The binder covered a patch of Verrucomicrobiota azurin where loops and helices present methionine, valine, proline, alanine and phenylalanine side chains among charged and polar ones. All structures and effects on binding described here were computed by structure prediction, and none was measured at the bench.

Target sequence: MKNTLTLALALLALVATTGCGPKDSSSSGTTAAAPAPQSGPRTIEITAGDDMKYSVTAIEAKPGEEITVILTNKGTQPKEVMGHNWILLKAGVDAAAFDAAAVQAGATKDYFPADKADQVLQHIPLMGPRKSGQVTFKVPTEPGEYTFLCSFPAHFQVGMKGTLTVK

Starting 67-residue minibinder: DDVVDDAMYQMIEIMAKRIPSPRIRRRFRRKARREARREYRRTKDLREVFIKMMAKFKKFKKRELKQ

Structure prediction before any mutation:
Amino acid sequence: MKNTLTLALALLALVATTGCGPKDSSSSGTTAAAPAPQSGPRTIEITAGDDMKYSVTAIEAKPGEEITVILTNKGTQPKEVMGHNWILLKAGVDAAAFDAAAVQAGATKDYFPADKADQVLQHIPLMGPRKSGQVTFKVPTEPGEYTFLCSFPAHFQVGMKGTLTVK
Amino acid sequence: DDVVDDAMYQMIEIMAKRIPSPRIRRRFRRKARREARREYRRTKDLREVFIKMMAKFKKFKKRELKQ
């Protein structure tokens, strides 16, 4: 509460506002706020937990932009029953078919189907509770929507997925 | 529908594979399937069903380790 009064102290120079509407004195400064372009790699922090949700389900990137994705499993249940990964698919891949193949690959392959690796752009391996993983990569130059998902059994089916949009 | 039944099956099998005794595992499957279907019919929310099943399974494992 006291921090807001510090800004109000600067406004005690009310001399500038007498006789004019509030619109006249402050409007010229507010429209110049185009955000500076962010250059270089940016970090996208994603959490997942025992609720089988990604905290971020929509990522937007420019063609060929380099990004870092960090996945943190904040859950408490063991990897064998509540593991999480992050698998970014190529454009046009049937995500449900990929997920089915990942489940069939089984726990010994950490639910990653090696025979379908050509459908994958990037991935963060399956992690147990309180673990983090990351990957740094250039997103595709082709504009479009790219699905990402968790391939631990049932997680994709209950909605543990999202979209990387390149535009 | 078939997608819901498949997800329930996968969830139950993930837990059941952690039970060493074939007799206890078989009983667990029957009970878990029945309870999951009842909870889904009530809530229409498969994620909530799975969260509840996982919590119950954690308690089940603690009892088995004490036995």
């Amino acid at each position: 509460m006291k921090n807001t009064l510090t800004l109000a102290l600067a406004l005690l120079a009310l001399v500038a506002t007498t006789g004019c509407g509030p619109k006249d004195s402050s409007s010229s400064g507010t429209t110049a706020a185009a955000p500076a372009p962010q250059s270089g790699p940016r970090t996208i922090e994603i959490t997942a937990g025992d609720d089988m949700k990604y905290s971020v389900t929509a990522i937007e990137a420019k063609p060929g932009e380099e990004i870092t994705v960090i996945l943190t499993n904040k859950g408490t249940q063991p990897k064998e029953v509540m593991g999480h990964n992050w698998i970014l698919l190529k454009a046009g891949v049937d995500a449900a078919a990929f997920d089915a193949a990942a489940v069939q690959a089984g726990a010994t392959k950490d639910y990653f189907p090696a025979d379908k690796a050509d459908q994958v752009l990037q991935h963060i391996p399956l992690m147990g509770p309180r673990k983090s993983g990351q990957v740094t990569f250039k997103v595709p130059t082709e504009p479009g929507e790219y699905t990402f998902l968790c391939s631990f059994p049932a997680h994709f089916q209950v909605g543990m997925k999202g979209t990387l949009t390149v535009k | 529908d078939d997608v819901v039944d498949d997800a329930m099956y996968q969830m139950i099998e993930i837990m059941a594979k952690r039970i060493p005794s074939p007799r206890i595992r078989r009983r667990f499957r029957r009970k878990a399937r029945r309870e999951a279907r009842r909870e889904y019919r009530r809530t229409k929310d498969l994620r909530e069903v799975f969260i509840k099943m996982m919590a119950k399974f954690k308690k089940f494992k603690k009892r088995e380790l004490k036995q």

In binder helix 1, Asp6, Ala7, Gln10 and Met11 met the target between Pro153 and Gln157, while Ile14 and Arg18 reached toward target Val81. In helix 3, Leu46 and Arg47 lay against target Val158, and Phe50, Ile51 and Met54 covered a strip including target Asp51, Met52 and Met82. Each round applied swaps to the template, meaning the best design so far. Residues belong to the binder unless assigned to the target.

In round 1, p.Val3Glu basically pushed predicted binding upward. Near the start of helix 1, both valine and glutamate only grazed target Gln157, so the contacts did not explain the gain, although glutamate generally suits a helix's amino terminus. Glu3 entered the template.

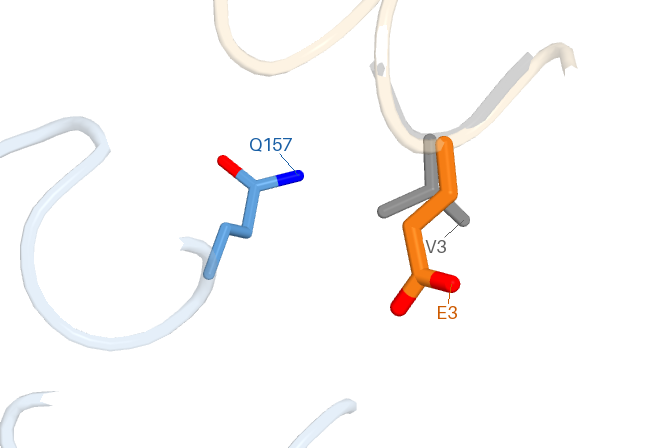
The p.Val3Glu swap is shown with the old side chain in gray, the new one in orange and target Gln157 in blue. Dashes in these pictures mark polar contacts in a single prediction; the description keeps to bonds found in a majority of the models.

As for p.Asp6Leu with p.Phe57Tyr in round 2, the binder ended up binding far worse in the prediction. Leucine could not keep the hydrogen bond from Asp6 to target Gln157, and Gln10 also lost its bond to that residue. Neither ring at position 57, in helix 3, made a lasting target contact. The lost bonds may have mattered, but the swaps were not separated. The template was kept.

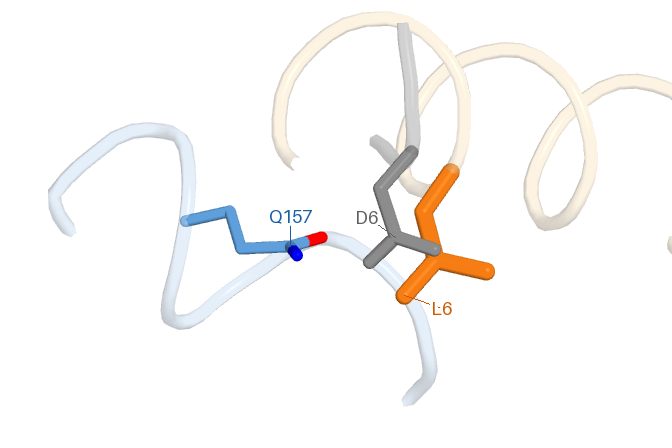
The p.Asp6Leu swap is shown beside target Gln157.

If round 3's p.Phe50Leu and p.Ile51Tyr were made, binding would be expected to be severely compromised. Phe50 had touched target Met52, Ala154 and Val158, whereas the smaller leucine reached only Met52. Tyr51 added target Asp50 to the existing contact with target Asp51, and Gln10 lost its hydrogen bond to target Gln157. The pair was dropped.

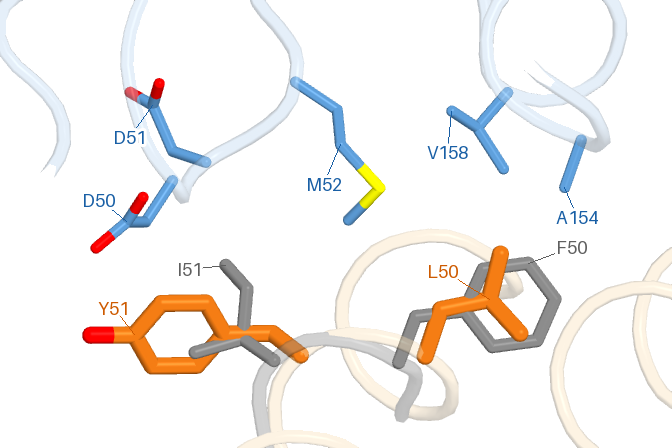
The p.Phe50Leu and p.Ile51Tyr swaps are shown with target Asp50, Asp51, Met52, Ala154 and Val158.

With p.Pro20Lys and p.Phe50Leu engineered in for round 4, the target was predicted to find the binder a tighter partner. Loop position 20 stayed off the interface, and Leu50 again kept only target Met52. Helix 1 changed its contacts: Met11 gained target Phe152, and Glu3 formed a backbone hydrogen bond with target Gln157. Meanwhile, Asp6 lost its bond and Ala7 its packing to that glutamine, and Gln10 lost its bond to the backbone of target Ala154. Neither swap could be credited alone, and both joined the template.

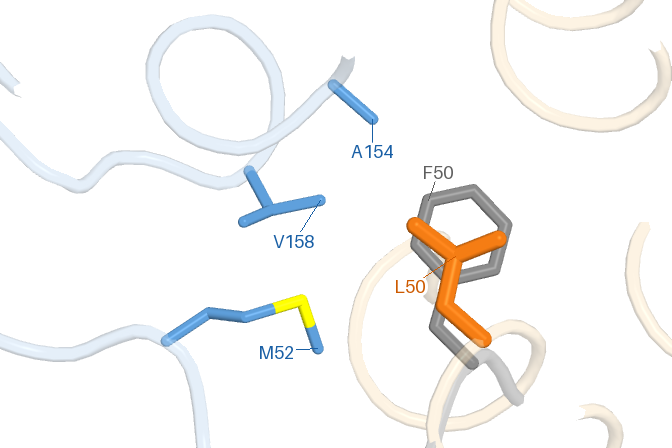
The p.Phe50Leu swap is shown with target Met52, Ala154 and Val158.

For round 5's p.Ala7Ser and p.Arg47Met variant, modelled binding deteriorated sharply. Ser7 gained a hydrogen bond to target Gln157 as Glu3 lost its own. Met47 still lay against target Lys53 and Val158, but lacked arginine's hydrogen bonds to the backbone of target Asp51 and Val158. Losing the guanidinium group plausibly cost more than was gained by removing a positive charge near the lysine, though Ser7 may have contributed. Neither swap was kept.

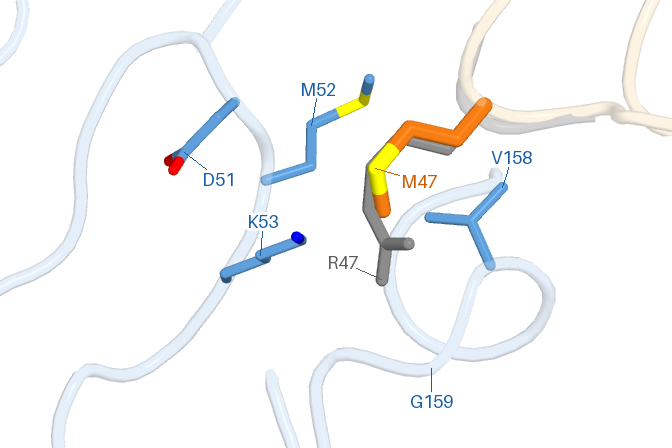
The p.Arg47Met swap is shown with target Asp51, Met52, Lys53, Val158 and Gly159.

The computed annotation for p.Arg18Tyr with p.Met54Leu, in round 6, was affinity-enhancing. Arg18 had rested on target Glu80 alone, while tyrosine spread across target Pro78, Glu80 and Val81. Leu54 retained target Gln77 and exchanged target Val81 for Asp50 and Met82. Glu3 lost its backbone bond, and Ile14 left target Val81. An aromatic face suits proline and valine, so better nonpolar packing was a likely cause, though the share of each swap was unknown. Both were carried forward.

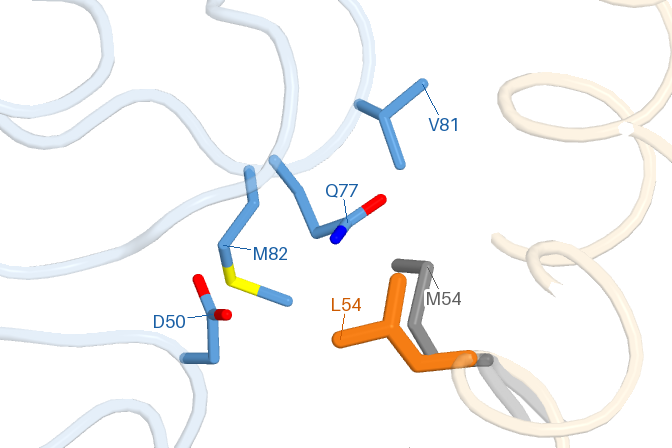
The p.Met54Leu swap is shown with target Asp50, Gln77, Val81 and Met82.

In round 7, p.Asp2Pro moved predicted binding basically nowhere. Neither residue engaged the target, and proline is usually tolerated in the first turn of a helix. The template stood.

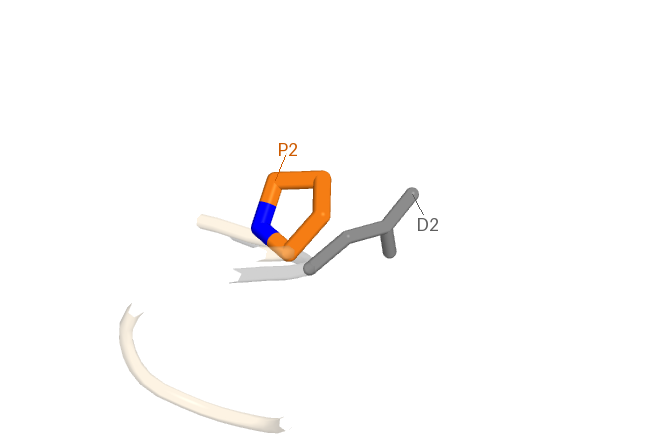
The p.Asp2Pro swap is shown with no target residue close enough to draw.

As for p.Arg47Asp in round 8, the binder ended up with far worse computed binding. Arg47 had leaned on target Lys53 and Val158 despite sharing the lysine's charge. Aspartate offered the opposite charge, yet the binder could no longer be placed reliably, leaving no new contacts to interpret. Arginine's reach and hydrogen-bond donors may both have mattered, and nearby target Asp51 could have repelled an acid. Arg47 stayed.

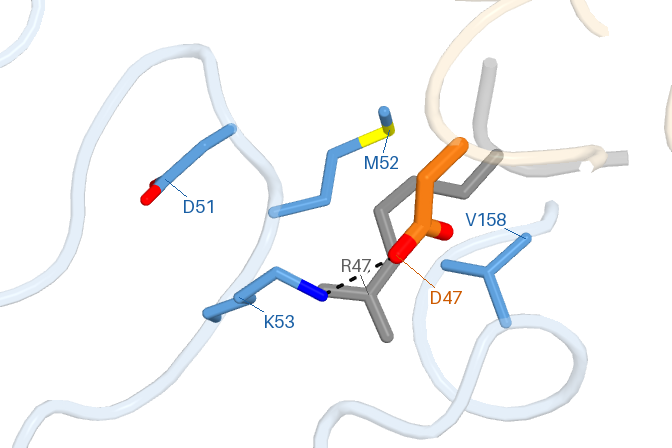
The p.Arg47Asp swap is shown with target Asp51, Met52, Lys53 and Val158.

If round 9's p.Met11Leu were made, predicted binding would be essentially untouched. Leucine kept target Phe152 and Ala154 but let go of Pro153, while Ala7 picked up target Ala154. A similarly sized hydrophobic side chain appeared adequate here, but the template retained methionine.

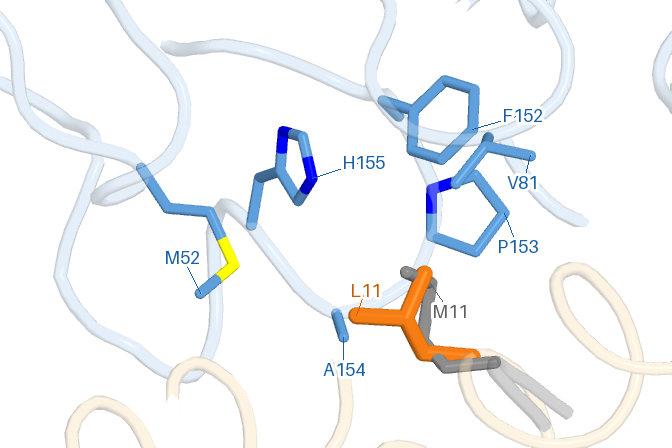
The p.Met11Leu swap is shown with target residues including Phe152, Pro153 and Ala154.

With p.Met15Tyr and p.Ile51Tyr built in for round 10, the target was predicted to find the binder a much looser partner. In helix 1, Tyr15 settled against target Val81, which methionine had only brushed. Tyr51 kept target Asp51, Arg47 gained a hydrogen bond to the backbone of target Met52, and Leu54 lost target Asp50. These changes did not readily explain so large a loss, although Tyr51 had also featured in round 3. The pair was discarded.

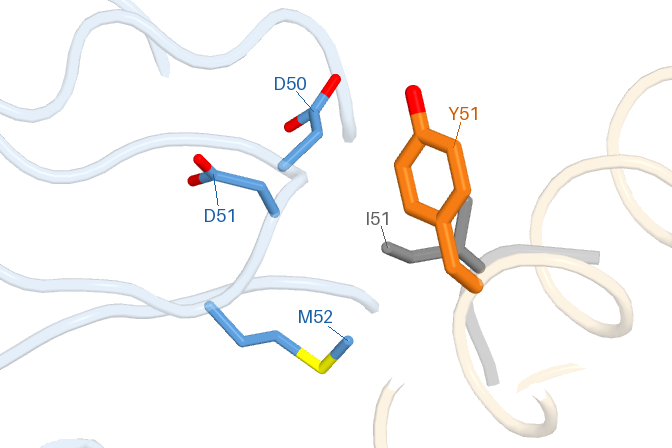
The p.Ile51Tyr swap is shown with target Asp50, Asp51 and Met52.

For the p.Phe57Arg variant of round 11, modelled binding deteriorated greatly. Phe57 by now rested on target Val81, as did its replacement. However, Tyr18 lost target Pro78 and Val81, and Leu54 lost target Asp50, while Ala7 and Ile14 gained target Ala154 and Val81, respectively. A charge in this nonpolar cluster probably disturbed the neighbouring packing. Phe57 was retained.

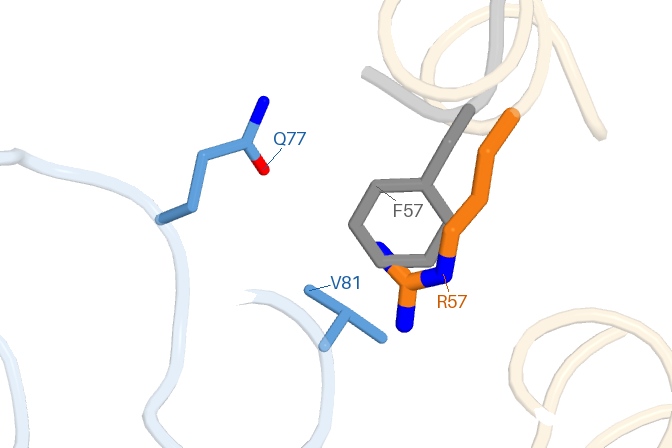
The p.Phe57Arg swap is shown with target Gln77 and Val81.

Round 12's p.Glu39Ile was annotated as affinity-neutral in the prediction. This helix 2 position had no persistent target contact with either side chain. Arg47 gained a hydrogen bond to the backbone of target Met52 without evident benefit, and the template was unchanged.

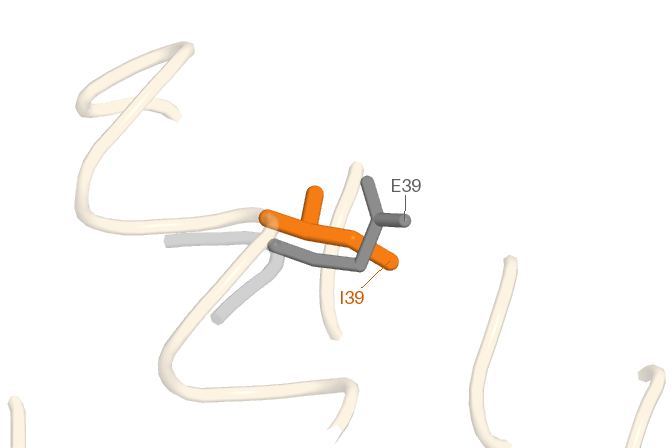
The p.Glu39Ile swap is shown with no target residue in range.

In round 13, p.Met11Leu with p.Met15Tyr pushed predicted binding downward. Tyr15 again met target Val81, but Leu11 only skimmed target Phe152, Pro153 and Ala154, where methionine had been seated. Ile14 lost target Phe152 and Ile51 lost target Asp51, although Leu46 gained target Gln157 and Leu50 gained target Val158. Since Leu11 alone had been tolerated, a bulky ring one turn away may have loosened the fit of helix 1. Neither swap was adopted.

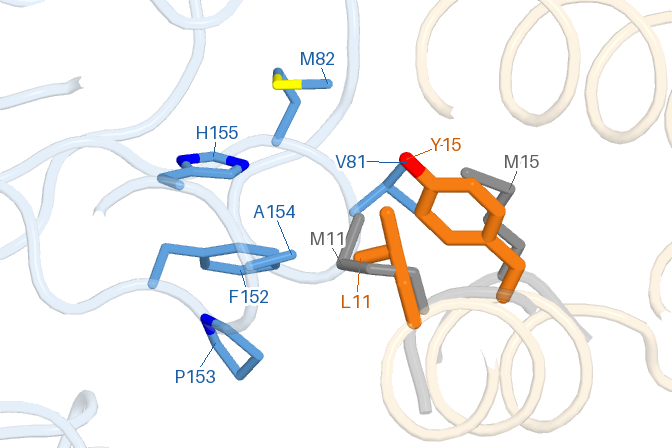
The p.Met11Leu and p.Met15Tyr swaps are shown with target residues including Val81, Phe152, Pro153 and Ala154.

As for p.Lys62Arg in round 14, the binder was modelled to bind about as well as before. The swap preserved a positive charge late in helix 3, where neither residue held on to the target. It was not carried forward.

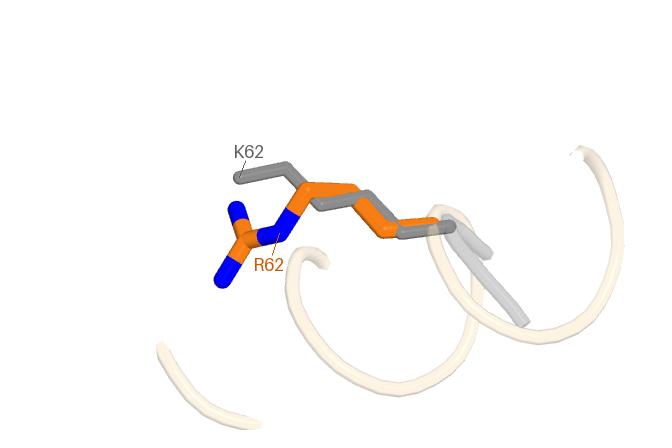
The p.Lys62Arg swap is shown without any nearby target residue.

If p.Asp6Leu were made alone, as in round 15, binding would be expected to remain much the same. Asp6 no longer bonded to target Gln157 in this template, and leucine found no partner either. Because the template had changed since round 2, this result could not assign that earlier loss to Tyr57. Asp6 stayed.

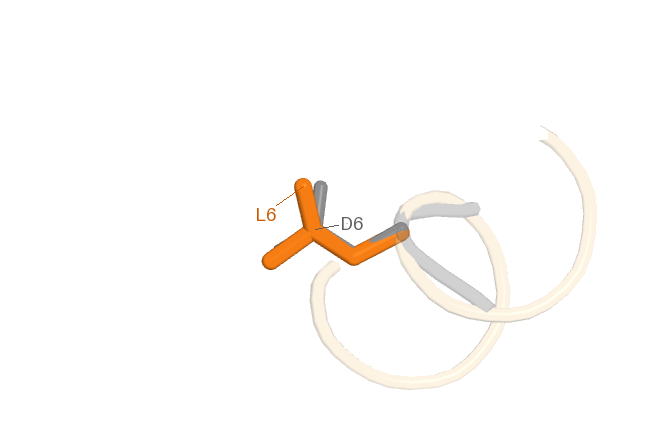
The p.Asp6Leu swap is shown with no target residue near enough to include.

With p.Met11Leu and p.Ile51Tyr engineered in for round 16, the target was predicted to find the binder a looser partner. Leu11 gave up target Pro153, as it had without penalty in round 9, and Tyr51 reached target Asp50 as well as Asp51. The comparison implicated tyrosine, whose bulky ring perhaps fitted this acidic loop poorly despite touching more of it. The template was kept.

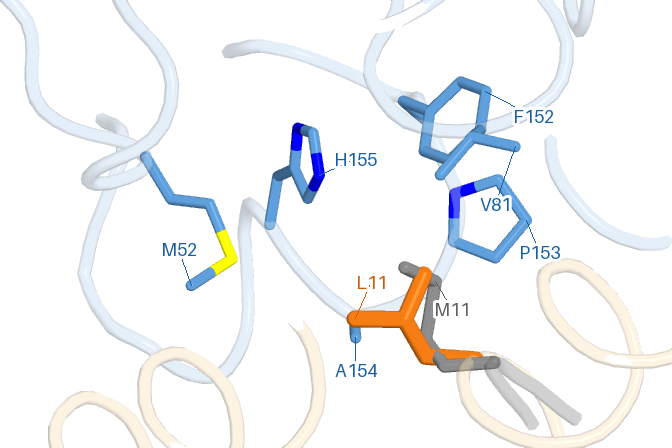
The p.Met11Leu swap is shown with target Met52, Val81 and Phe152 through His155.

For round 17's p.Met15Tyr and p.Lys17Ala variant, computed binding persisted roughly unchanged. Tyr15 made fuller contact with target Val81 than methionine had, position 17 in helix 1 remained off the interface, and Ile51 gained target Met52. Tyr15 could thus apparently be accommodated in some combinations, but the pair was not adopted.

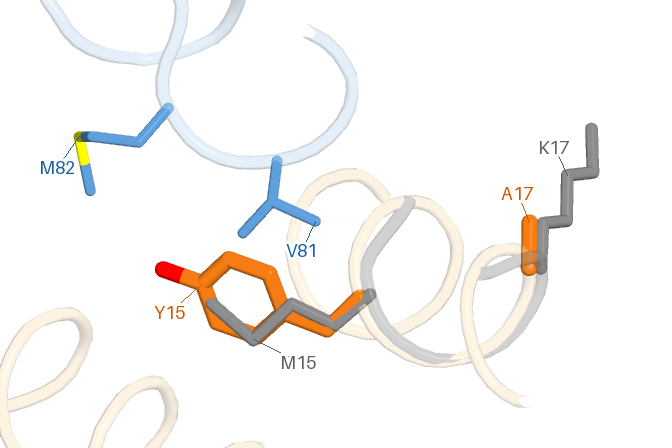
The p.Met15Tyr and p.Lys17Ala swaps are shown with target Val81 and Met82.

The predicted annotation for p.Tyr18Lys with p.Leu50Phe, in round 18, was strongly affinity-reducing. Lys18 kept target Glu80 and Val81 but lost Pro78. Phe50 regained target Ala154 and Val158 alongside Met52, while Met11 lost target Pro153 and Leu54 lost target Met82. Removal of the ring at position 18, crowding at position 50, or both could have been responsible. The template stood.

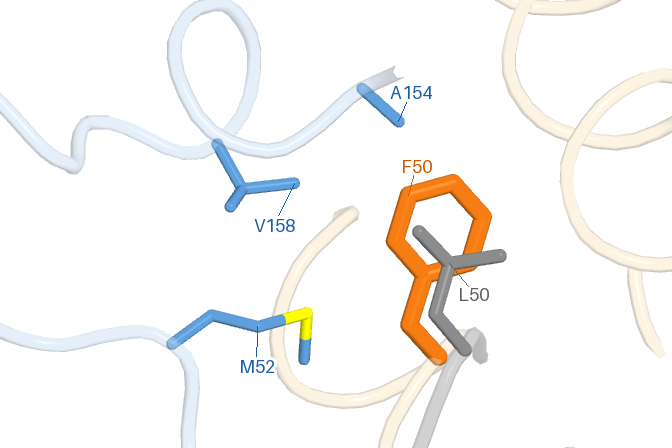
The p.Leu50Phe swap is shown with target Met52, Ala154 and Val158.

In round 19, p.Ile51Leu with p.Lys58Arg basically left predicted binding where it was. Leu51 touched target Met52 in addition to Asp51, Arg58 in helix 3 lay on target Gln77 as lysine had, and Leu54 lost target Asp50. Both swaps conserved side-chain character, which probably explained the tolerance. Neither was kept.

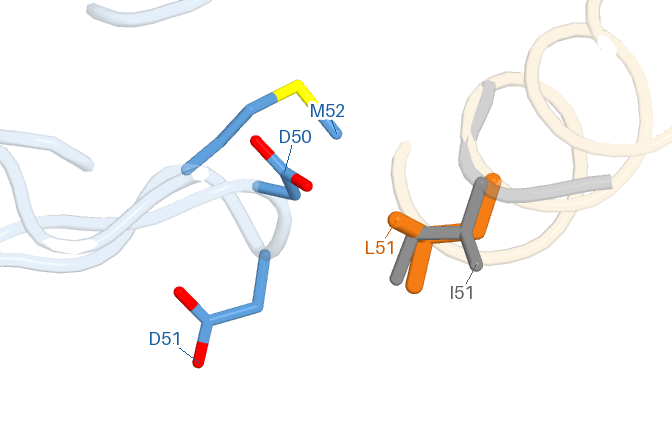
The p.Ile51Leu swap is shown with target Asp50, Asp51 and Met52.

The best design overall was the template from round 6, carrying p.Val3Glu, p.Arg18Tyr, p.Pro20Lys, p.Phe50Leu and p.Met54Leu. It was predicted to bind far better than the starting design, and its interface was modelled with confidence.

Final sequence: DDEVDDAMYQMIEIMAKYIKSPRIRRRFRRKARREARREYRRTKDLREVLIKMLAKFKKFKKRELKQ

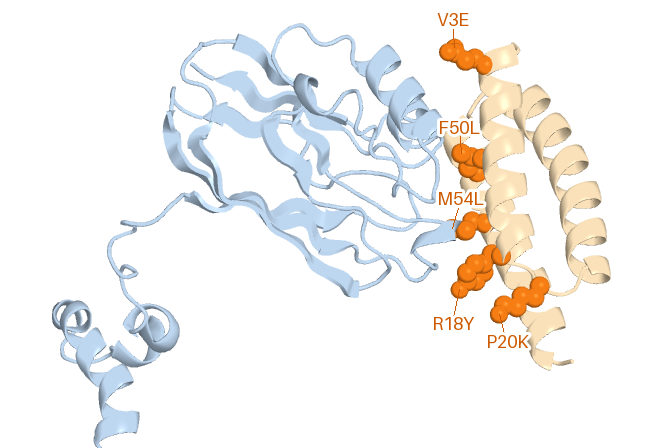
The final complex is shown with the target in pale blue, the binder in pale orange and the side chains that differ from the start as orange spheres.

Against this target, the predictions favored a largely hydrophobic face built from helices 1 and 3. On helix 1, this meant aliphatic side chains at positions 11 and 14 over target Phe152 and Pro153, with Gln10 alongside, and tyrosine at 18 across target Pro78, Glu80 and Val81. On helix 3, it meant Leu46 on target Val158, Leu50 on target Met52, isoleucine or leucine at 51 on target Asp51, and Leu54 among target Asp50, Gln77 and Met82. Phe57 covered target Val81, and a long basic residue at 58 met target Gln77. Arginine was preferred at 47 despite neighbouring target Lys53, and glutamate at 3 helped without a clear contact. Tyr18, Lys20, Leu50 and Leu54 were supported only by paired swaps.

The predictions disfavored aspartate at 47 and arginine at 57 as single swaps, along with every combination containing Tyr51 and the pairing of Leu11 with Tyr15. Met47, Tyr57 and Lys18 each appeared only in a strongly unfavorable pair. Single swaps away from the interface changed little, and neither extra contacts nor an apparent charge match reliably improved predicted binding.